# Mutating a minibinder against a peptidyl-prolyl cis-trans isomerase

The binder covers a patch of aromatic and other hydrophobic side chains on a peptidyl-prolyl cis-trans isomerase, bordered by an arginine and several largely polar loops.

Target sequence: MLKRVAIVLGGLLISAHALANTMVEMKTNLGNIEIELYNNKAPISAKNFESYVKNNFYNGTIFHRVIPNFMIQGGGFETNMKEKATAAPIKNEASNGLANTRGTLAMARTSNPDSATSQFFINVADNNFLNASRTDAGYAVFGKVIKGMDVVDKIANVPTSTYGMHQNVPKQPVKIISVQIKSINTAK

Starting binder, a helical design of 67 residues: MELSEEEKEFVIAIVKFRIDQGEDPEFKKNPKEYYKKNPAFRKIIEIAKSKLTPEEFKKLKKEIGLE

Co-folded model of the target and the binder:
């Protein structure tokens, strides 16, 4: 039977599925975004993001800072601009050779390079000034958008205003409804 | 020669991104010392100086506490 042939091929032993990049679906009130995580090149950041996903941490958070032609930032605040409590910060992986190009995800952080927790941003343009160099610790790229860059662009261009000390806050909240890990199976 | 409103806002946004809108703990503590000790930030400030008018750049520096 064809099912036995698939099992006998030993594809499970050489299958890249255990080594494959994690695929994530992010549902927002403005549309859905599909993301590939770079588990091999950014293992600390990718695993950190997956942990927040698995705990439903991002559900109900917002993109609280959006700037046209630059980036959209989220994953730390709820709609009332209350910051959620996070796990411990992670080491900066910005030296991994991945550039902050349009469609990539990177960890947001303070000026301390090892301060990233839950917040991330999606680059809307090629933002090479965010890359690591001899004199700049950089921002760690850990994934890319594979579907829904039109949704990312839509989010980047919503009307914004100031909210307390926060600038570039969408006037109508852009909510992350859910983030779910998609399984990779043997389908081609 | 002058940048559009959008281009000026972008340049200012890059500066503010590096200091978390002024709320970066090290920056907030002492903006001038942060400037002195952070080459990446000085480079971003130099880009802003080259792209903004002198008056706009002076306003930015005053707003973020570098003047």

All structures and binding outcomes here are computed, and none is measured. Each mutant is made from and compared with the baseline, the best design so far.

## A40F

True or false: would the A40F mutant outperform the baseline? False, it is predicted to bind far worse.

Binder Ala40, in helix 4, rests against target Asp136. Phenylalanine keeps that contact and reaches target Phe129, but binder Arg18 stops packing against target Tyr139. The larger ring may disturb its neighbours, and Ala40 stays.

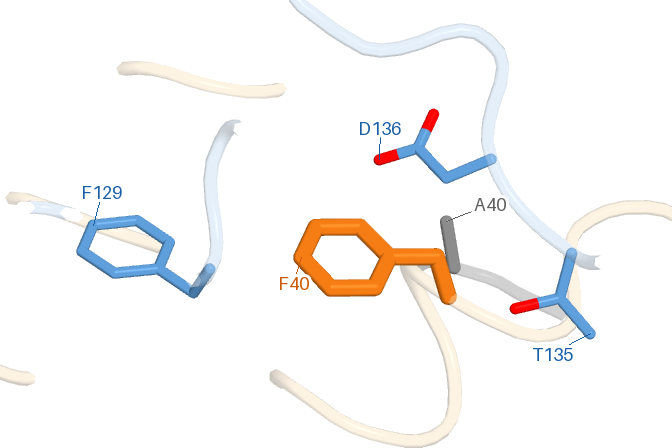
A40F, with the old side chain gray, the new one orange, and target Phe129, Thr135 and Asp136 blue. Dashes in these pictures mark polar contacts in a single prediction; only those that persist from model to model count as bonds in the text.

## F17V

Is F17V bad news for binding? Yes, the prediction is very bad news.

From helix 1, binder Phe17 nestles among target Phe70, Met71, Phe121, Leu130 and Tyr139. With valine, the binder cannot be placed reliably. A short, branched side chain probably cannot fill this hydrophobic pocket.

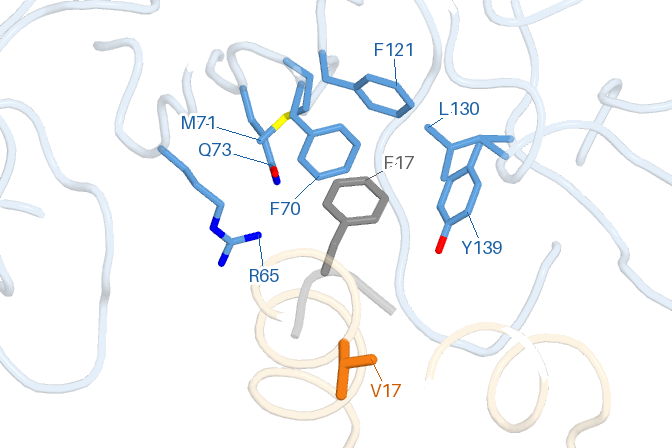
F17V laid onto the baseline pose, near target Phe70, Met71, Phe121, Leu130 and Tyr139.

## A13F

What does A13F do to binding? It severely impairs modelled binding.

Binder Ala13, a helical turn before Phe17, sets its methyl group against target Ile67. The mutant has no dependable pose, which suggests that the helix lies too close to the target here to admit a ring.

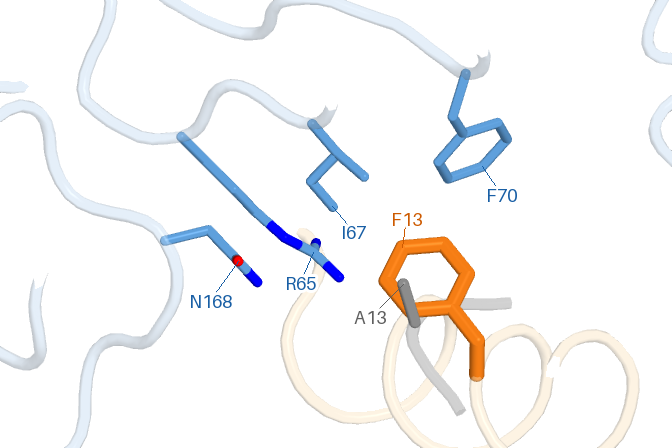
A13F beside target Arg65, Ile67 and Phe70.

## F10K

What's F10K likely to do to binding? It is predicted to enhance it, and this mutant becomes the baseline.

Binder Phe10, in helix 1, lies against target Phe70 and Phe129. Lysine touches target Asn69 and Phe70 and hydrogen-bonds to the Asn69 backbone. This edge of the patch seems to suit a long hydrocarbon stem with a polar tip.

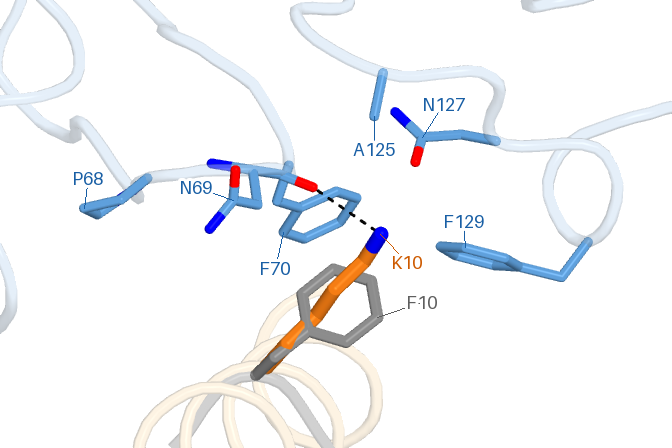
F10K among target Asn69, Phe70 and Phe129.

## I14L + Q21E

At a best estimate, does I14L + Q21E strengthen, weaken or preserve binding? It weakens it greatly, by this computed estimate.

In helix 1, binder Ile14 touches target Phe70 and Phe129, whereas leucine keeps only Phe129. In the following loop, binder Gln21 meets target Arg65 and Gln167, whereas glutamate turns to Thr110 and Tyr139. Binder Ala13 gains contact with target Phe70, but binder Lys10 loses its packing against Asn69 and Phe70 of the target. The blame cannot be divided between the mutations.

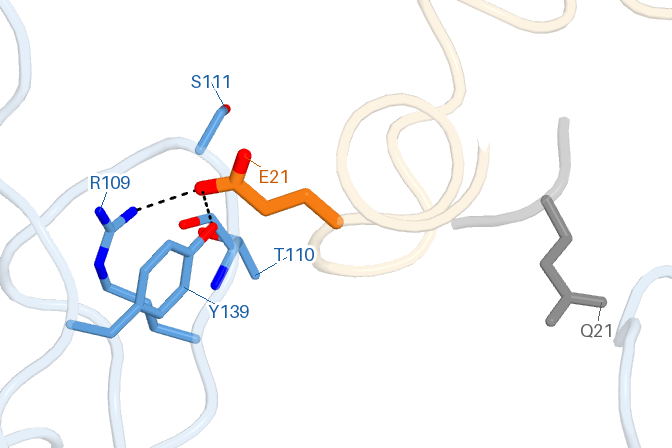
Q21E near target Thr110 and Tyr139, with the old binder laid onto the new pose.

## K10S

True or false: would K10S bind better than the baseline? False, it is expected to fall far short.

Serine hydrogen-bonds to the backbone of target Pro68, but gives up lysine's bond to target Asn69 and its packing against Asn69 and Phe70. A backbone hydrogen bond alone apparently does not suffice, so length probably matters too.

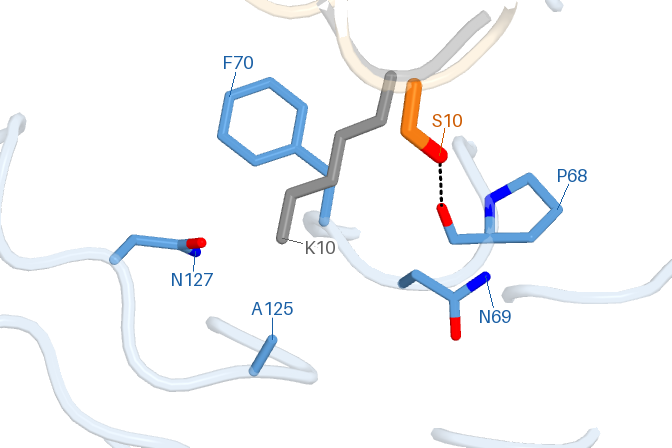
K10S beside target Pro68, Asn69 and Phe70.

## K10W + D24Y

Would K10W + D24Y be bad news for the binder? Yes, predicted binding drops sharply.

The pair removes the bond from binder Lys10 to target Asn69, along with binder Asp24, a loop residue that hydrogen-bonds to both the backbone and side chain of target Ser111. No trustworthy pose emerges, and this mutant cannot show which bulky replacement does the harm.

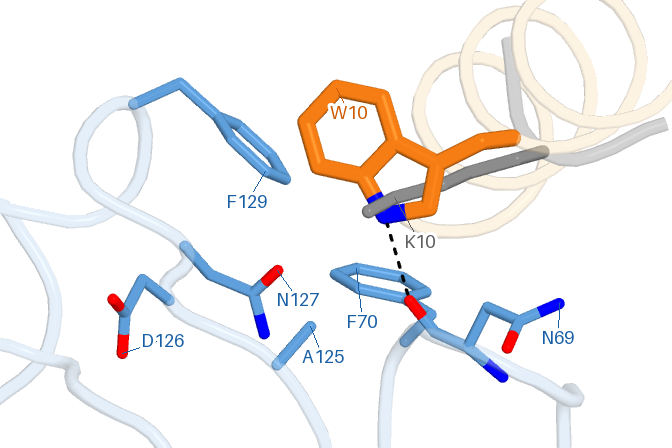
K10W near target Asn69, Phe70, Asn127 and Phe129.

## Q21H

How does Q21H affect binding? It impairs predicted binding.

Histidine keeps binder Gln21's contact with target Arg65 and adds a hydrogen bond to it, but loses target Gln167. Elsewhere, binder Glu6, Lys10 and Ala13 gain contacts with target Asn69, Asn127 and Phe70, respectively. Losing Gln167 may outweigh these gains, though the contacts do not clearly explain the decline.

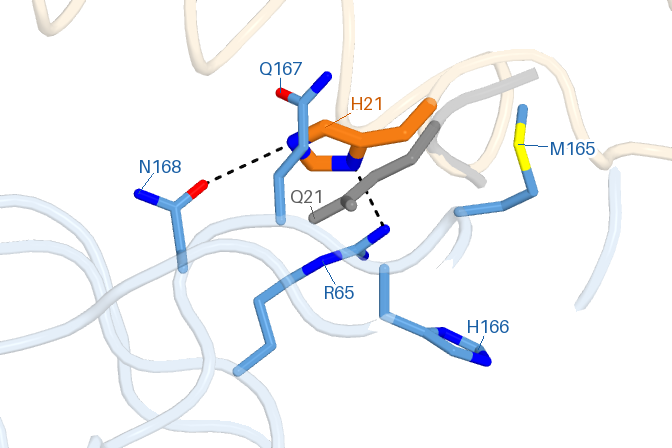
Q21H beside target Arg65 and Gln167.

## A13L + D24E

What is A13L + D24E likely to do? It is expected to diminish binding greatly.

Leucine adds bulk where binder Ala13 meets target Ile67. Glutamate keeps the charge of binder Asp24 but lengthens the side chain facing target Ser111. Either could spoil a close fit, and the modelled complex is too uncertain to show new contacts.

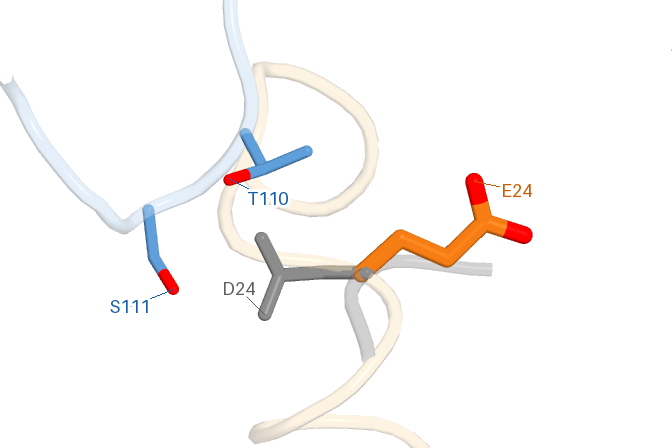
D24E laid onto the baseline pose, beside target Thr110 and Ser111.

## K16V

Is K16V estimated to strengthen, weaken or preserve binding? It weakens it markedly, according to the prediction.

Binder Lys16, in helix 1, hydrogen-bonds to target Gln167. Valine is short, has no polar tip and makes no lasting contact with the target, so the missing bond is a plausible cause.

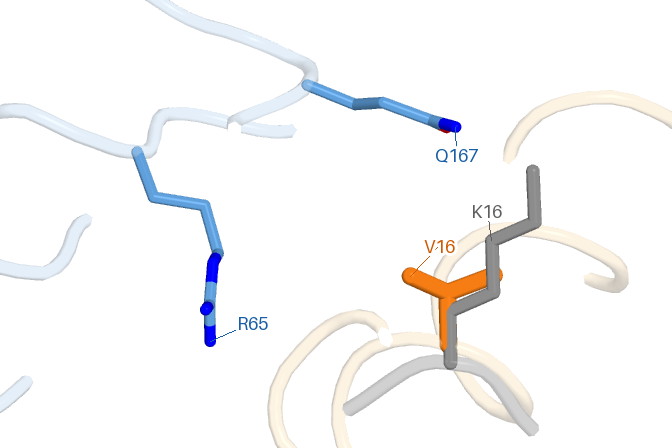
K16V near target Arg65 and Gln167.

## D24W

True or false: would D24W beat the baseline? False, its computed binding is far poorer.

Tryptophan replaces the compact carboxylate that holds target Ser111, and the binder's placement becomes uncertain. A large indole probably cannot reproduce aspartate's hydrogen bonds to this loop.

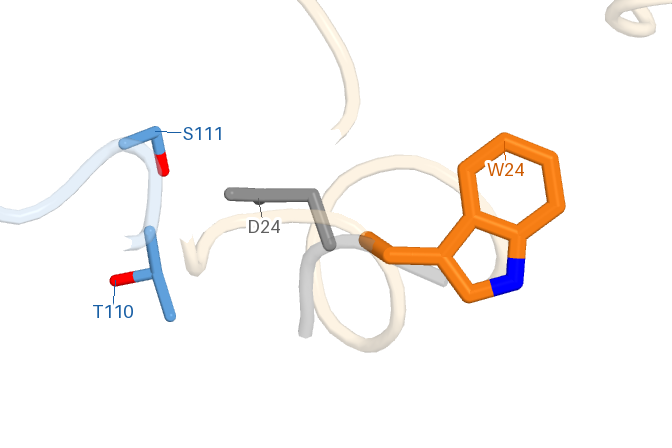
D24W laid onto the baseline pose, next to target Thr110 and Ser111.

## D24Y

Is D24Y on its own bad news for binding? Yes, the predicted loss is large.

Tyrosine only grazes target Ser111, and aspartate's hydrogen bonds are gone. The binder shifts: its Lys16 loses target Gln167, and its Lys10 trades the Asn69 bond and Phe70 contact for bonds to target Asn127 and the Asp126 backbone. D24Y is thus damaging by itself, so its earlier pairing with K10W says little about tryptophan at position 10.

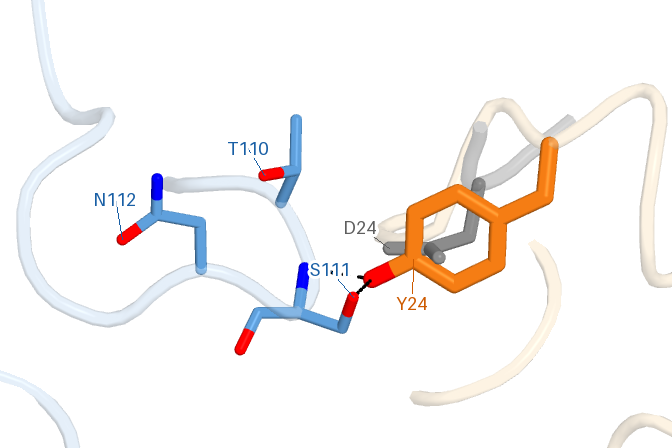
D24Y beside target Thr110, Ser111 and Asn112.

## F17Y

What effect does F17Y have on binding? It impairs modelled binding drastically.

Tyrosine adds only a hydroxyl to binder Phe17, yet no convincing complex results. The pocket around target Met71, Phe121 and Leu130 may offer that group neither room nor a hydrogen-bonding partner.

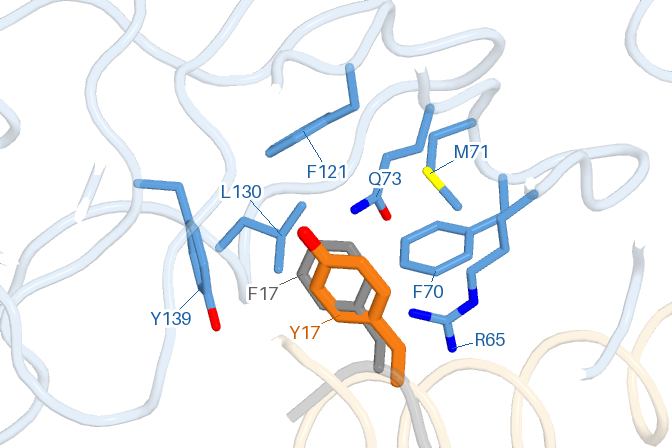
F17Y among target Phe70, Met71, Phe121, Leu130 and Tyr139.

## F17M + R18Y

What's the likely effect of F17M + R18Y? Predicted binding is much diminished.

Flexible methionine replaces the ring in the pocket. Tyrosine replaces binder Arg18, in helix 1, which forms a salt bridge with target Asp136, bonds to the Phe129 backbone and leans on Tyr139. The mutant cannot be positioned with confidence, and either loss could be responsible.

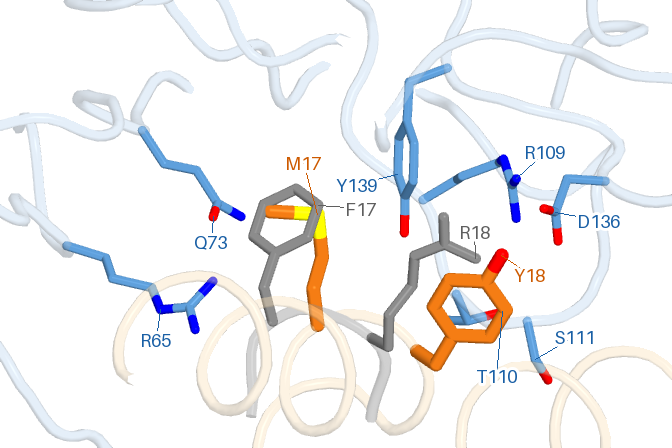
F17M + R18Y with target Arg65, Gln73, Asp136 and Tyr139.

## F17L + Y34Q

What is the best estimate for F17L + Y34Q: stronger, weaker or preserved binding? The computed answer is far weaker.

Leucine keeps binder position 17 hydrophobic but lacks phenylalanine's flat ring. Glutamine replaces binder Tyr34, which rests on target Ser111 from helix 3. No reliable pose is found. The other mutants at position 17 cast suspicion on leucine, but its effect is not isolated here.

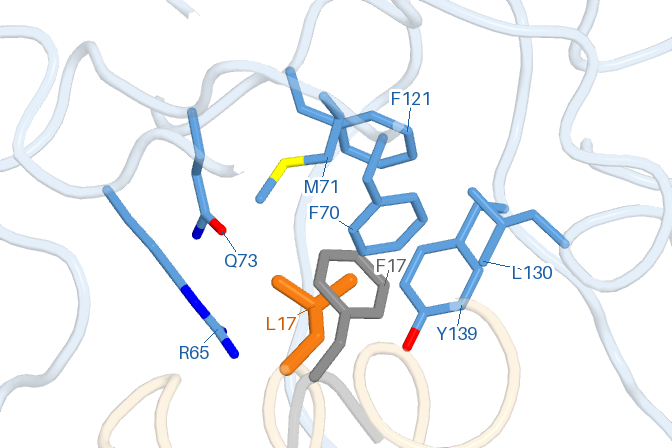
F17L near target Phe70, Met71, Phe121 and Leu130.

## K16Q + Q21E

True or false: would K16Q + Q21E outperform the baseline? False, it is predicted to underperform by a wide margin.

Binder Gln16 only brushes target Gln167, where lysine makes a hydrogen bond. Binder Glu21 leaves Gln167, forms a salt bridge with target Arg65, bonds to the Arg109 backbone and touches Ala108, Arg109 and Tyr139. Binder Glu23 also loses target Met165. The new contacts seemingly cannot repay the pair's retreat from the target loop carrying Met165 and Gln167.

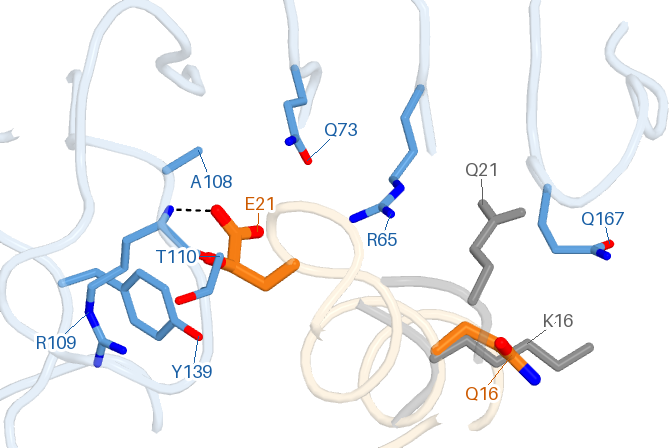
K16Q + Q21E near target Arg65, Arg109 and Gln167, with the old binder laid onto the new pose.

## I14V + Q21N

Is I14V + Q21N bad news for binding? No, the prediction is good news, and both mutations join Lys10 in the baseline.

Each side chain shortens by one carbon. Binder Val14 still touches target Phe70 and Phe129, while binder Asn21 keeps target Gln167 and releases Arg65. Binder Lys10 gains a hydrogen bond to target Asn127. Smaller residues may let the helix settle more comfortably, although neither mutation can be credited alone.

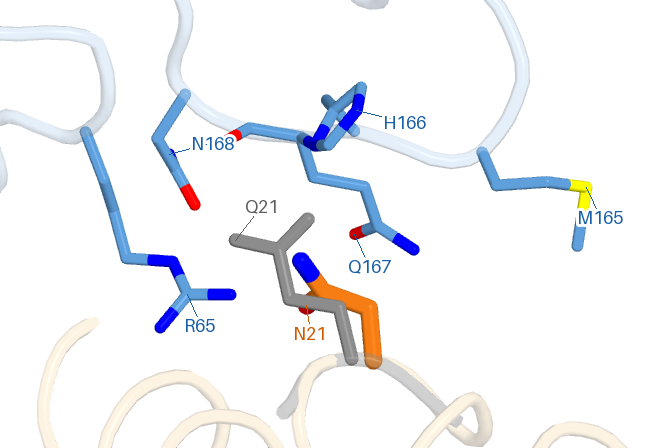
Q21N beside target Arg65, Met165 and Gln167.

## E6L

What does E6L do to binding? It leaves predicted binding about unchanged and is not carried forward.

Binder Glu6, in helix 1, scarcely reaches target Asn69, whereas leucine lies against target Phe129. Binder Arg18 exchanges a hydrogen bond to target Tyr139 for one to the Phe129 backbone. Binder Lys10 and Ile44 lose their packing against target Asn69 and Phe129, respectively. Gains and losses may cancel.

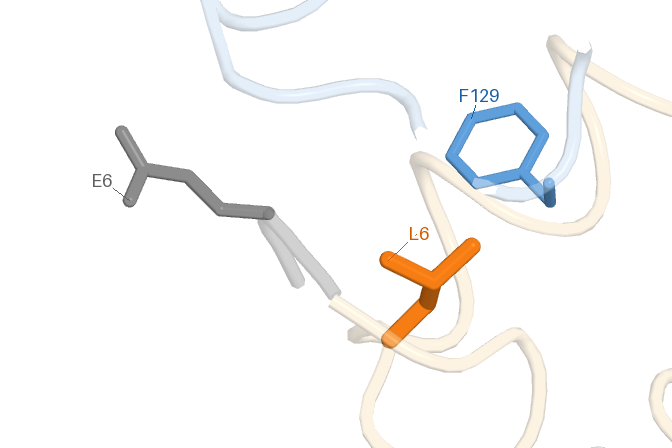
E6L beside target Phe129, with the old binder laid onto the new pose.

## F10K + I14V + Q21N

The best design overall carries these three mutations. It is predicted to bind far better than the starting design, with a confidently modelled interface.

Final sequence: MELSEEEKEKVIAVVKFRIDNGEDPEFKKNPKEYYKKNPAFRKIIEIAKSKLTPEEFKKLKKEIGLE

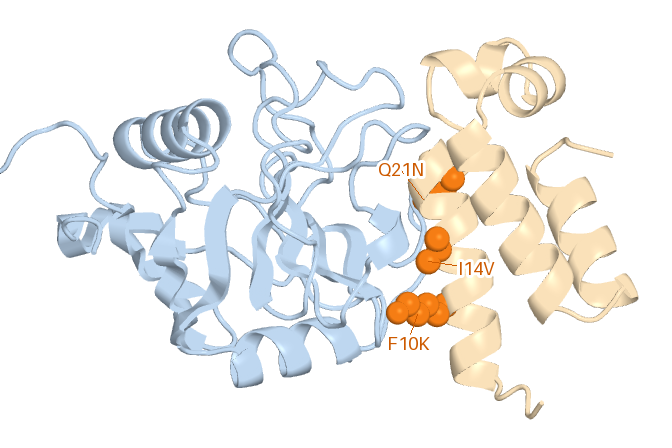
The final complex, with the target pale blue, the binder pale orange and the side chains of F10K + I14V + Q21N as orange spheres.

## What this target wants from a binder

The predictions favor a closely fitted hydrophobic face on helix 1. Binder Phe17 fills the pocket, a small Ala13 meets target Ile67, and a beta-branched residue at position 14 spans target Phe70 and Phe129.

Around that face, they favor polar side chains of suitable length: binder Lys10 for target Asn69 and Asn127, binder Lys16 and an amide at position 21 for target Gln167, and binder Asp24 for target Ser111. Binder Val14 and Asn21 are favored as a pair. Salt bridges from binder Arg18 and Asp20 to target Asp136 and Arg65 complete the rim, though neither is tested alone.

The predictions argue against bulk at binder positions 13, 24 and 40, replacing Phe17 even with tyrosine, and short side chains at 10 and 16. Histidine at 21 is also disfavored, as is glutamate there in both pairings tried. Extra contacts seem to offer little when they displace the ones that hold the binder in position.